# Nanobody variants against a MobA/MobL protein

The starting design is a 122-residue nanobody that sits across a helix, a strand and neighboring loops of its target, a MobA/MobL protein from Alphaproteobacteria. Every structure and outcome here is predicted, and none comes from measurement.

Target: MAQYRFSAQVISRRDGRSAVAAAAYRAGERLHDERLDMPFDYARRDGVEHSEILLPEGAPARFADRHIVWNAVEAVERRSDAQVAREVQLSLPHELTFEQRLELVRDFARTAFTDRGMIADIALHRPDRHGDERNFHAHILLTTRAIAGESFG

Starting design: QLQLVESGGGLVQPGGSLRLSCAASGFTFRILVMAWVRQPHGKGLEYIATILTIGSRTWYSDSVKGRFTISRDNAKNTLYLQMNSLKPEDTAMYYCAKTLQLLNGDFLIEYKGQGTQVTVSS

Here is the predicted structure of the unmutated complex.
Amino acid sequence: MAQYRFSAQVISRRDGRSAVAAAAYRAGERLHDERLDMPFDYARRDGVEHSEILLPEGAPARFADRHIVWNAVEAVERRSDAQVAREVQLSLPHELTFEQRLELVRDFARTAFTDRGMIADIALHRPDRHGDERNFHAHILLTTRAIAGESFG
Amino acid sequence: QLQLVESGGGLVQPGGSLRLSCAASGFTFRILVMAWVRQPHGKGLEYIATILTIGSRTWYSDSVKGRFTISRDNAKNTLYLQMNSLKPEDTAMYYCAKTLQLLNGDFLIEYKGQGTQVTVSS
């Protein structure tokens, strides 16, 4: 039996936040937020080594597309104070290679989240140019609602 | 799928020693950050020792520092805890776990085994 002890940060509309913006920023991409009808463009962001979406078994394959999944999450929420995503931020061992850090993040994300029915959008970052050169880290952005067929319930 | 099996617990007198083992399978053990945690009866989990993937760095809680030594054998996929100078307050169920540190300083802890009981009789 796996047991986990941690707290995830909440991404909420109450704080003026968007799941689409959060995903764009962590992944260093340009995404259009369909609910807000505006772009969030972080494509010039430095330091993103890798990003990918991990799907639970049975999830629609199209949810592997970052624009599709996070706009679908936003579309299902009706409240102006909705909690649209959760986030976990990991500190990764600098002694590992990139491939090993990726394997570690994938394993954790699967066992802690996607095996439990959540979609996990992972992004691996190298240390800031002017910060601690050993500070490799990852963001895991998580769906909050269970998948229900071709959407969220 | 990662499996963790703890062994080596038992009944020991104060001042005695025990060596715990944790056999790991089902994942690449050598890249994992591993920890020992313990749970005294009726109490919460205590995070007691951590060892990095290659054994280069260890951490110990103040309650066990100087008395316990965490180690790993990546060729055998085994984590160890050498416990010396045991005290009655060391009595607990001991679990091995994989762990990751969050940027905010919290720890992610995953433990799956039954644990191994250590009892230090007064």

Numbering is sequential along each chain and follows no antibody scheme. The binder's first loop brings F27, T28 and I31 to the target helix around E103, while binder K98 forms a salt bridge with target D107. In the third loop, Q101 and L103 make backbone hydrogen bonds with the target strand at S91 and Q89. Binder L100, L102 and L108 cover a hydrophobic patch formed by target F6, L90, L104 and F108. The second loop rests on target E95 and L96.

Each trial changes the incumbent, the best design so far, and is compared with it. Changes always name binder residues.

## Trial 1. What does Q101N+E110L do in the third loop?

Result: Predicted affinity falls sharply. In the incumbent, Q101 pairs with the backbone of target S91, while E110 touches target A2 and Y4 and hydrogen-bonds to target Y4 and T111. The variant has no reliable modelled placement, and the effect of shortening the amide cannot be separated from that of removing the acid.

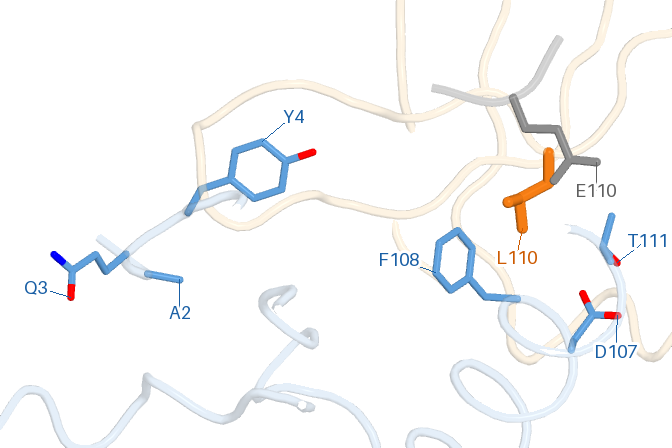
E110L is shown near target Y4, F108 and T111, with the old side chain gray, the new one orange and target residues blue. Throughout, dashed lines are the polar contacts of just the one model drawn; a bond that most other predictions lack is treated as absent in the text.

## Trial 2. How does the first loop take F27H+I31M?

Result: The variant is far inferior by the score. F27 originally lies against target E103 and D107, and I31 nestles among target L96, Q100, E103 and L104. Afterward the binder's position is uncertain. A more polar ring, a longer and more flexible chain, or both may fit the helix poorly.

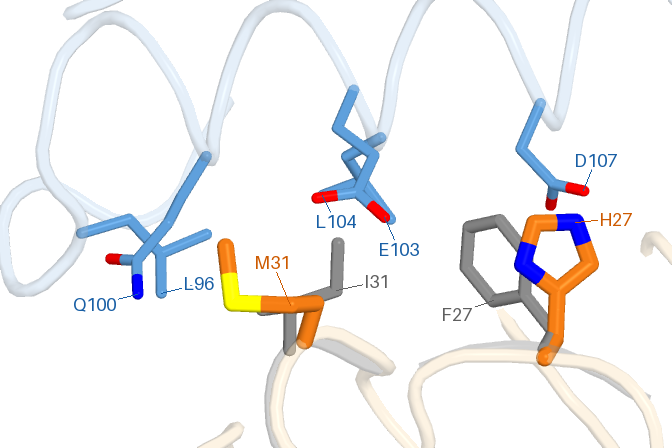
F27H+I31M is overlaid on the incumbent's pose beside target L96, E103, L104 and D107.

## Trial 3. What follows from L100Q+L103G?

Result: The pair is computed to be strongly unfavorable. L100 covers target L90, L104 and F108, and L103 lies along target Q89 to S91 and H137. No dependable complex emerges for the variant. Making one leucine polar and deleting the other's side chain probably sacrifices hydrophobic burial.

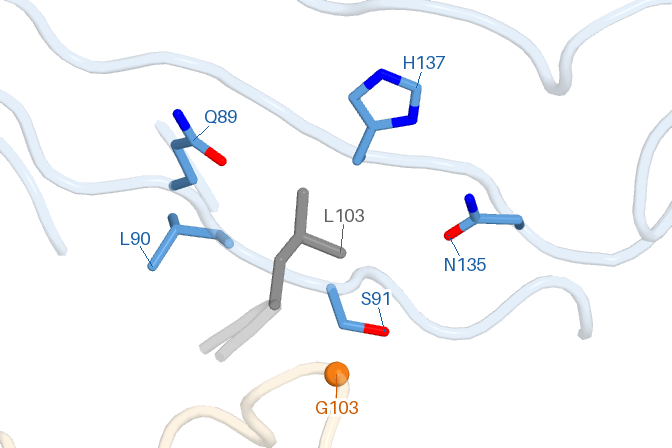
L103G is overlaid on the incumbent's pose near target Q89, S91 and H137.

## Trial 4. How does the charge of L108K fare?

Result: Predicted affinity falls steeply. Leucine rests against the rings of target F6 and F108, whereas the lysine variant cannot be placed with confidence. The likely reason is the cost of stripping water from a charged group to bury it between phenylalanines.

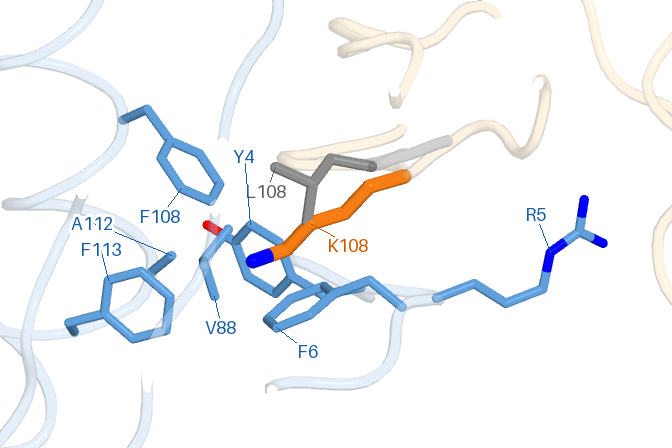
L108K is superimposed on the incumbent's pose by target Y4, F6 and F108.

## Trial 5. What does the isomer swap L100I do?

Result: The variant is far superior by the score and becomes the incumbent. Isoleucine keeps target L90 and F108 but loses target L104. Binder Q101 now presses on target S91, and binder L108 on target Y4. Binder E110 gives up its hydrogen bond to target T111 and approaches the like-charged target D107. These mixed shifts do not fully explain the gain, though isoleucine's shape may seat the loop better.

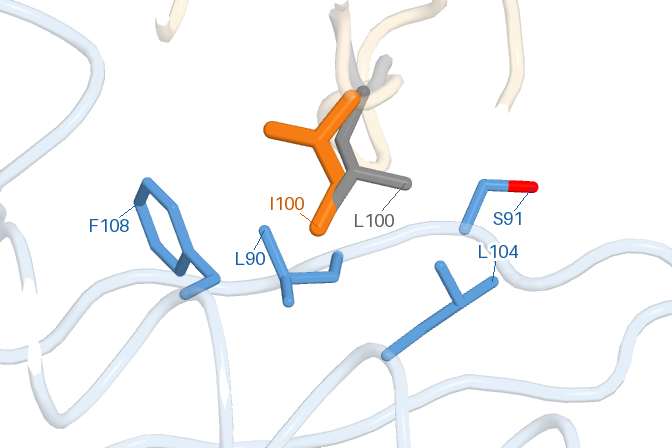
L100I appears with target L90, S91, L104 and F108.

## Trial 6. What happens with R57L?

Result: The change is computed to be highly unfavorable. Arginine forms a salt bridge with target E95, and with leucine the model finds no convincing arrangement. A greasy side chain may suit this polar spot poorly; the trial cannot separate that from the loss of the bridge.

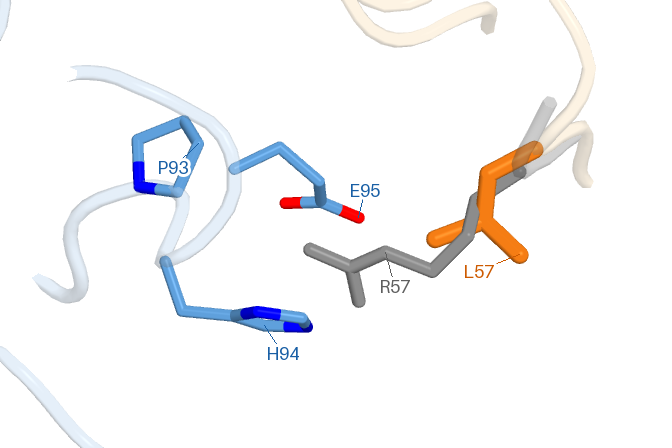
R57L is overlaid on the incumbent's pose beside target P93, H94 and E95.

## Trial 7. How does the conservative pair R57K+Y111F compare?

Result: It is inferior by the score. Lysine keeps the positive charge but not the salt bridge to target E95. Binder position 111 has no lasting target contact in either the incumbent or the variant. The visible difference is at 57, although neither change is isolated.

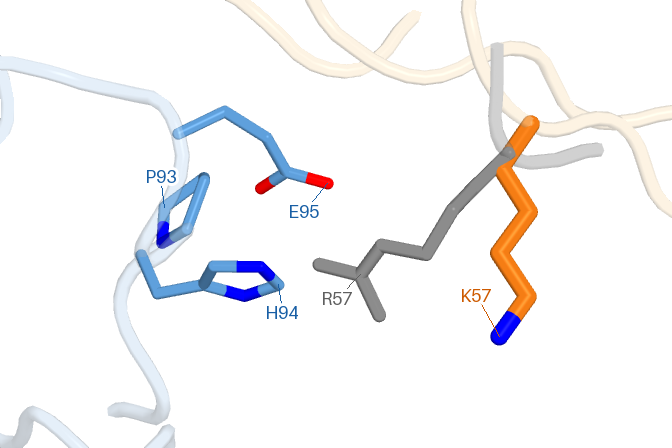
R57K is shown by target P93, H94 and E95.

## Trial 8. What comes of L32Y+E110L?

Result: Predicted affinity rises greatly, and both changes carry forward. L32 has no stable contact, whereas Y32 reaches target L104 and hydrogen-bonds to target D107. L110 removes an acid from beside D107, keeps target F108 and adds target Y4. Binder T28 and I100 also gain packing against target E103 and L104, respectively. Both changes plausibly help. E110L is thus acceptable here, which suggests that Trial 1 reflects Q101N or the different background.

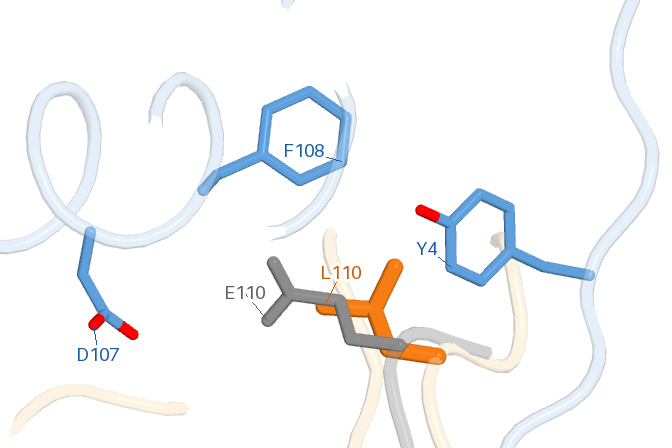
E110L appears among target Y4, D107 and F108.

## Trial 9. Where does Y32L+R57L rank?

Result: By the score, it is far inferior. L32 still touches target L104 but has no hydroxyl to offer target D107. L57 loses the salt bridge to target E95, and binder T53 leaves target P93. Because R57L is unfavorable alone in Trial 6, the tyrosine's share of the loss is unclear.

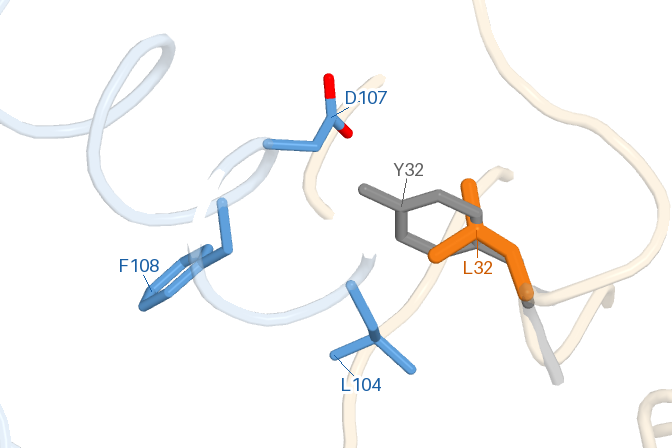
Y32L is drawn with target L104, D107 and F108.

## Trial 10. What do the two acids of L52D+R57E do?

Result: The pair is computed to be favorable and joins the incumbent. L52 only grazes target E95, and D52 puts a like charge near it. E57 exchanges the salt bridge with E95 for a glancing contact with target R134. Meanwhile, binder T53 gains packing and two hydrogen bonds with E95, one involving backbone. A resettled second loop may outweigh the charge penalty, but neither acid can be credited alone.

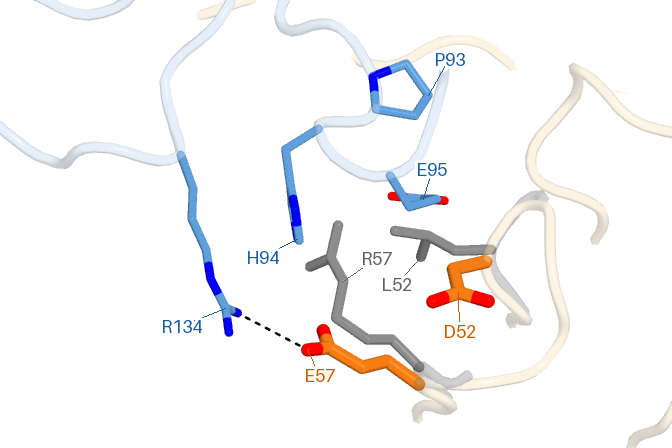
L52D+R57E is shown around target P93, E95 and R134.

## Trial 11. How does D52K+I100Y fare?

Result: Predicted affinity falls. K52 removes the like-charge pairing but only brushes target E95, and binder T53 loses its packing and backbone hydrogen bond there. Y100 gains a hydrogen bond to target D107 while leaving target L90. Binder L110 picks up target T111, and binder T28 loses packing with target E103. The new contacts apparently do not repay those lost.

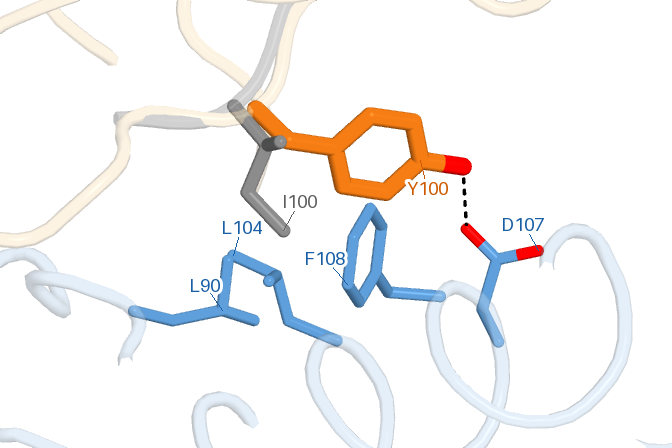
I100Y appears against target L90, L104, D107 and F108.

## Trial 12. What is the effect of I100V+Q101T?

Result: The variant is inferior by the score. T101 preserves glutamine's backbone hydrogen bond and packing with target S91. Valine, one carbon smaller than isoleucine, holds target L90 and F108 but no longer reaches target L104. Incomplete filling is a plausible cause, though threonine may contribute.

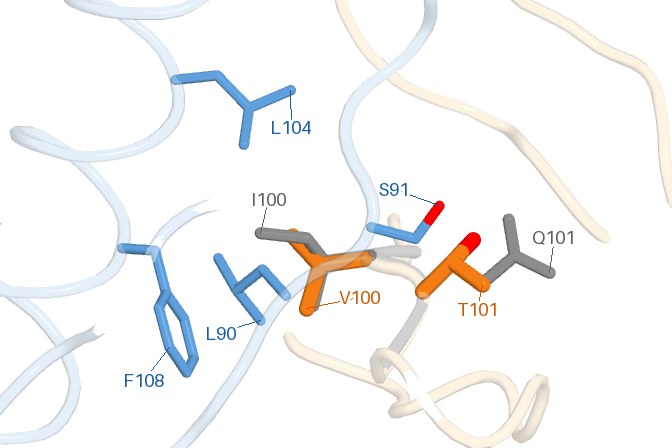
I100V+Q101T is drawn beside target L90, S91, L104 and F108.

## Trial 13. What happens with E57W+L102S?

Result: Predicted affinity falls a long way. Tryptophan loses glutamate's faint contact with target R134 and finds no regular partner. S102 skims target F6 and Q89 to S91 as leucine does, losing only target V88. Such small contact differences do not explain so large a drop.

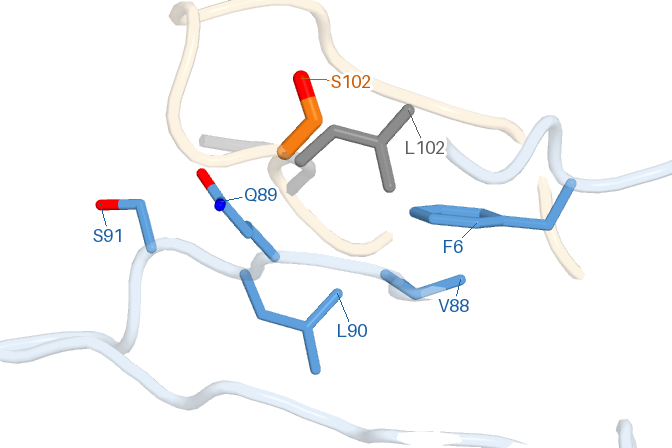
L102S is shown near target F6 and V88 to S91.

## Trial 14. How does the second loop take I54N?

Result: Predicted affinity is essentially unchanged, and the incumbent keeps I54. Isoleucine and asparagine both lie against target E95, so this contact seems not to require a hydrophobic side chain.

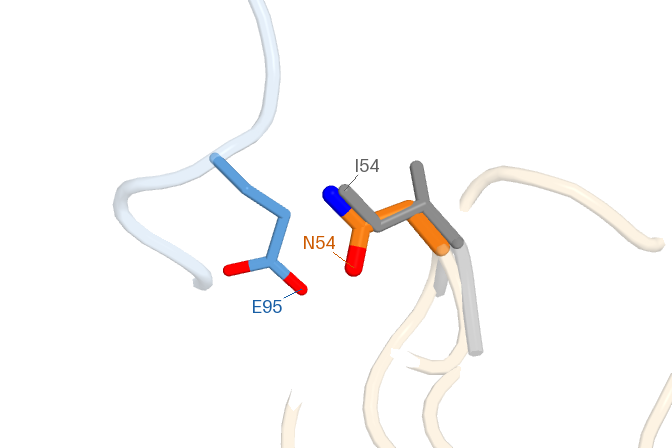
I54N appears next to target E95.

## Trial 15. What does Q101P+L103A do along the target strand?

Result: The pair is computed to be unfavorable. Both backbone hydrogen bonds, to target S91 and Q89, survive. Alanine still touches Q89 but lacks leucine's reach to target S91 and H137. Lost side-chain packing may be responsible, though proline also restricts the loop's shape.

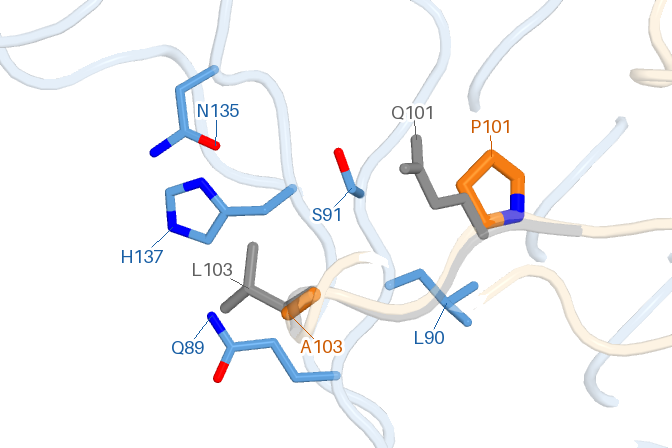
Q101P+L103A is drawn with target Q89, S91 and H137.

## Trial 16. What follows from Y32P?

Result: The variant is far inferior by the score. Proline loses both the packing with target L104 and the hydrogen bond to target D107. Binder T28 also loses packing with target E103, and binder T53 its hydrogen bonds to target E95. Such widespread losses suggest a disturbed backbone as well as a missing ring.

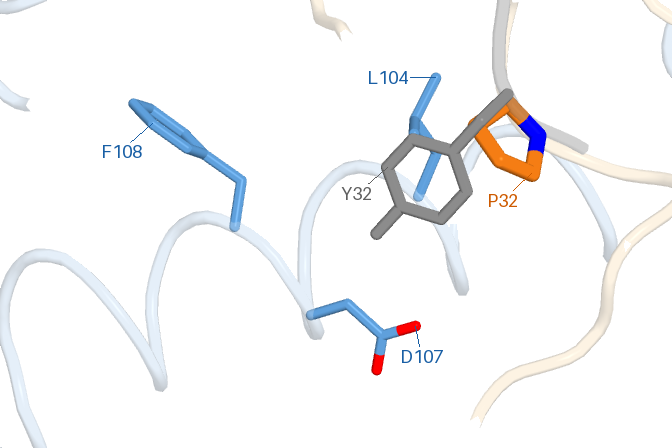
Y32P is shown facing target L104, D107 and F108.

## Trial 17. How does R30Q+I31D compare?

Result: Predicted affinity falls heavily. In the incumbent, R30 only grazes target L96 and Q100, while I31 fits against these and target E103 and L104. The variant has no trustworthy placement. Putting an acid between leucines and beside a glutamate is the likelier problem, but R30Q is not tested alone.

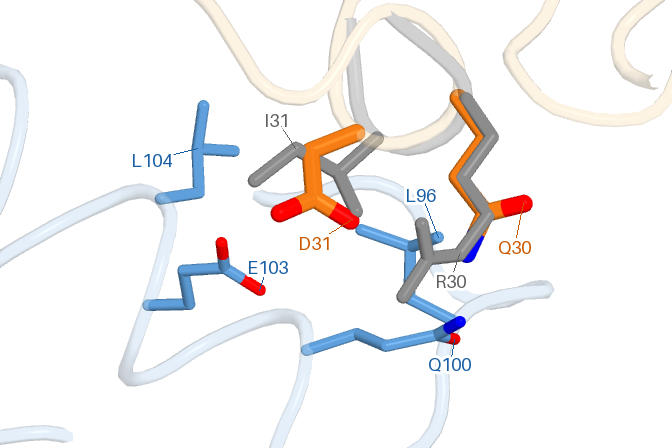
R30Q+I31D is overlaid on the incumbent's pose by target L96, Q100, E103 and L104.

## The best design

The overall best is the incumbent from Trial 10. It carries L32Y+L52D+R57E+L100I+E110L and is far superior to the start by the score, with a confidently predicted interface.

Final design: QLQLVESGGGLVQPGGSLRLSCAASGFTFRIYVMAWVRQPHGKGLEYIATIDTIGSETWYSDSVKGRFTISRDNAKNTLYLQMNSLKPEDTAMYYCAKTIQLLNGDFLILYKGQGTQVTVSS

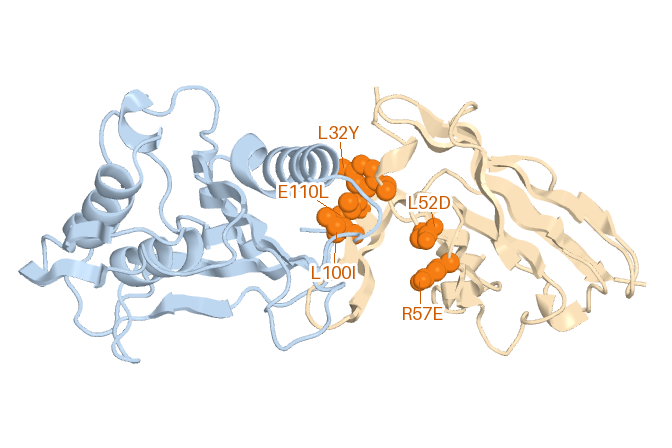
The whole final complex shows the target in pale blue, the binder in pale orange and the side chains that differ from the start as orange spheres.

## What this target wants from a binder

At the target helix, the predictions favor a branched hydrophobic residue at binder 31 and a tyrosine at 32 that spans target L104 and D107. Binder T28 and K98 supply polar partners for target E103 and D107, though neither is varied.

Over the hydrophobic patch, they favor isoleucine at binder 100 and leucines at 108 and 110. Along the strand, they favor backbone pairing through binder Q101 and L103, with the leucine reaching target H137.

Near target E95, they favor hydrogen bonds from binder T53, which appear with the D52 and E57 pair. Binder 54 accepts either isoleucine or asparagine.

The predictions argue against lysine at binder 108, proline at 32 and leucine at 57. With less certainty, because the changes come in pairs, they also disfavor an acid at binder 31, tryptophan at 57, smaller side chains at 102 and 103, and a polar, smaller or bulkier residue at 100.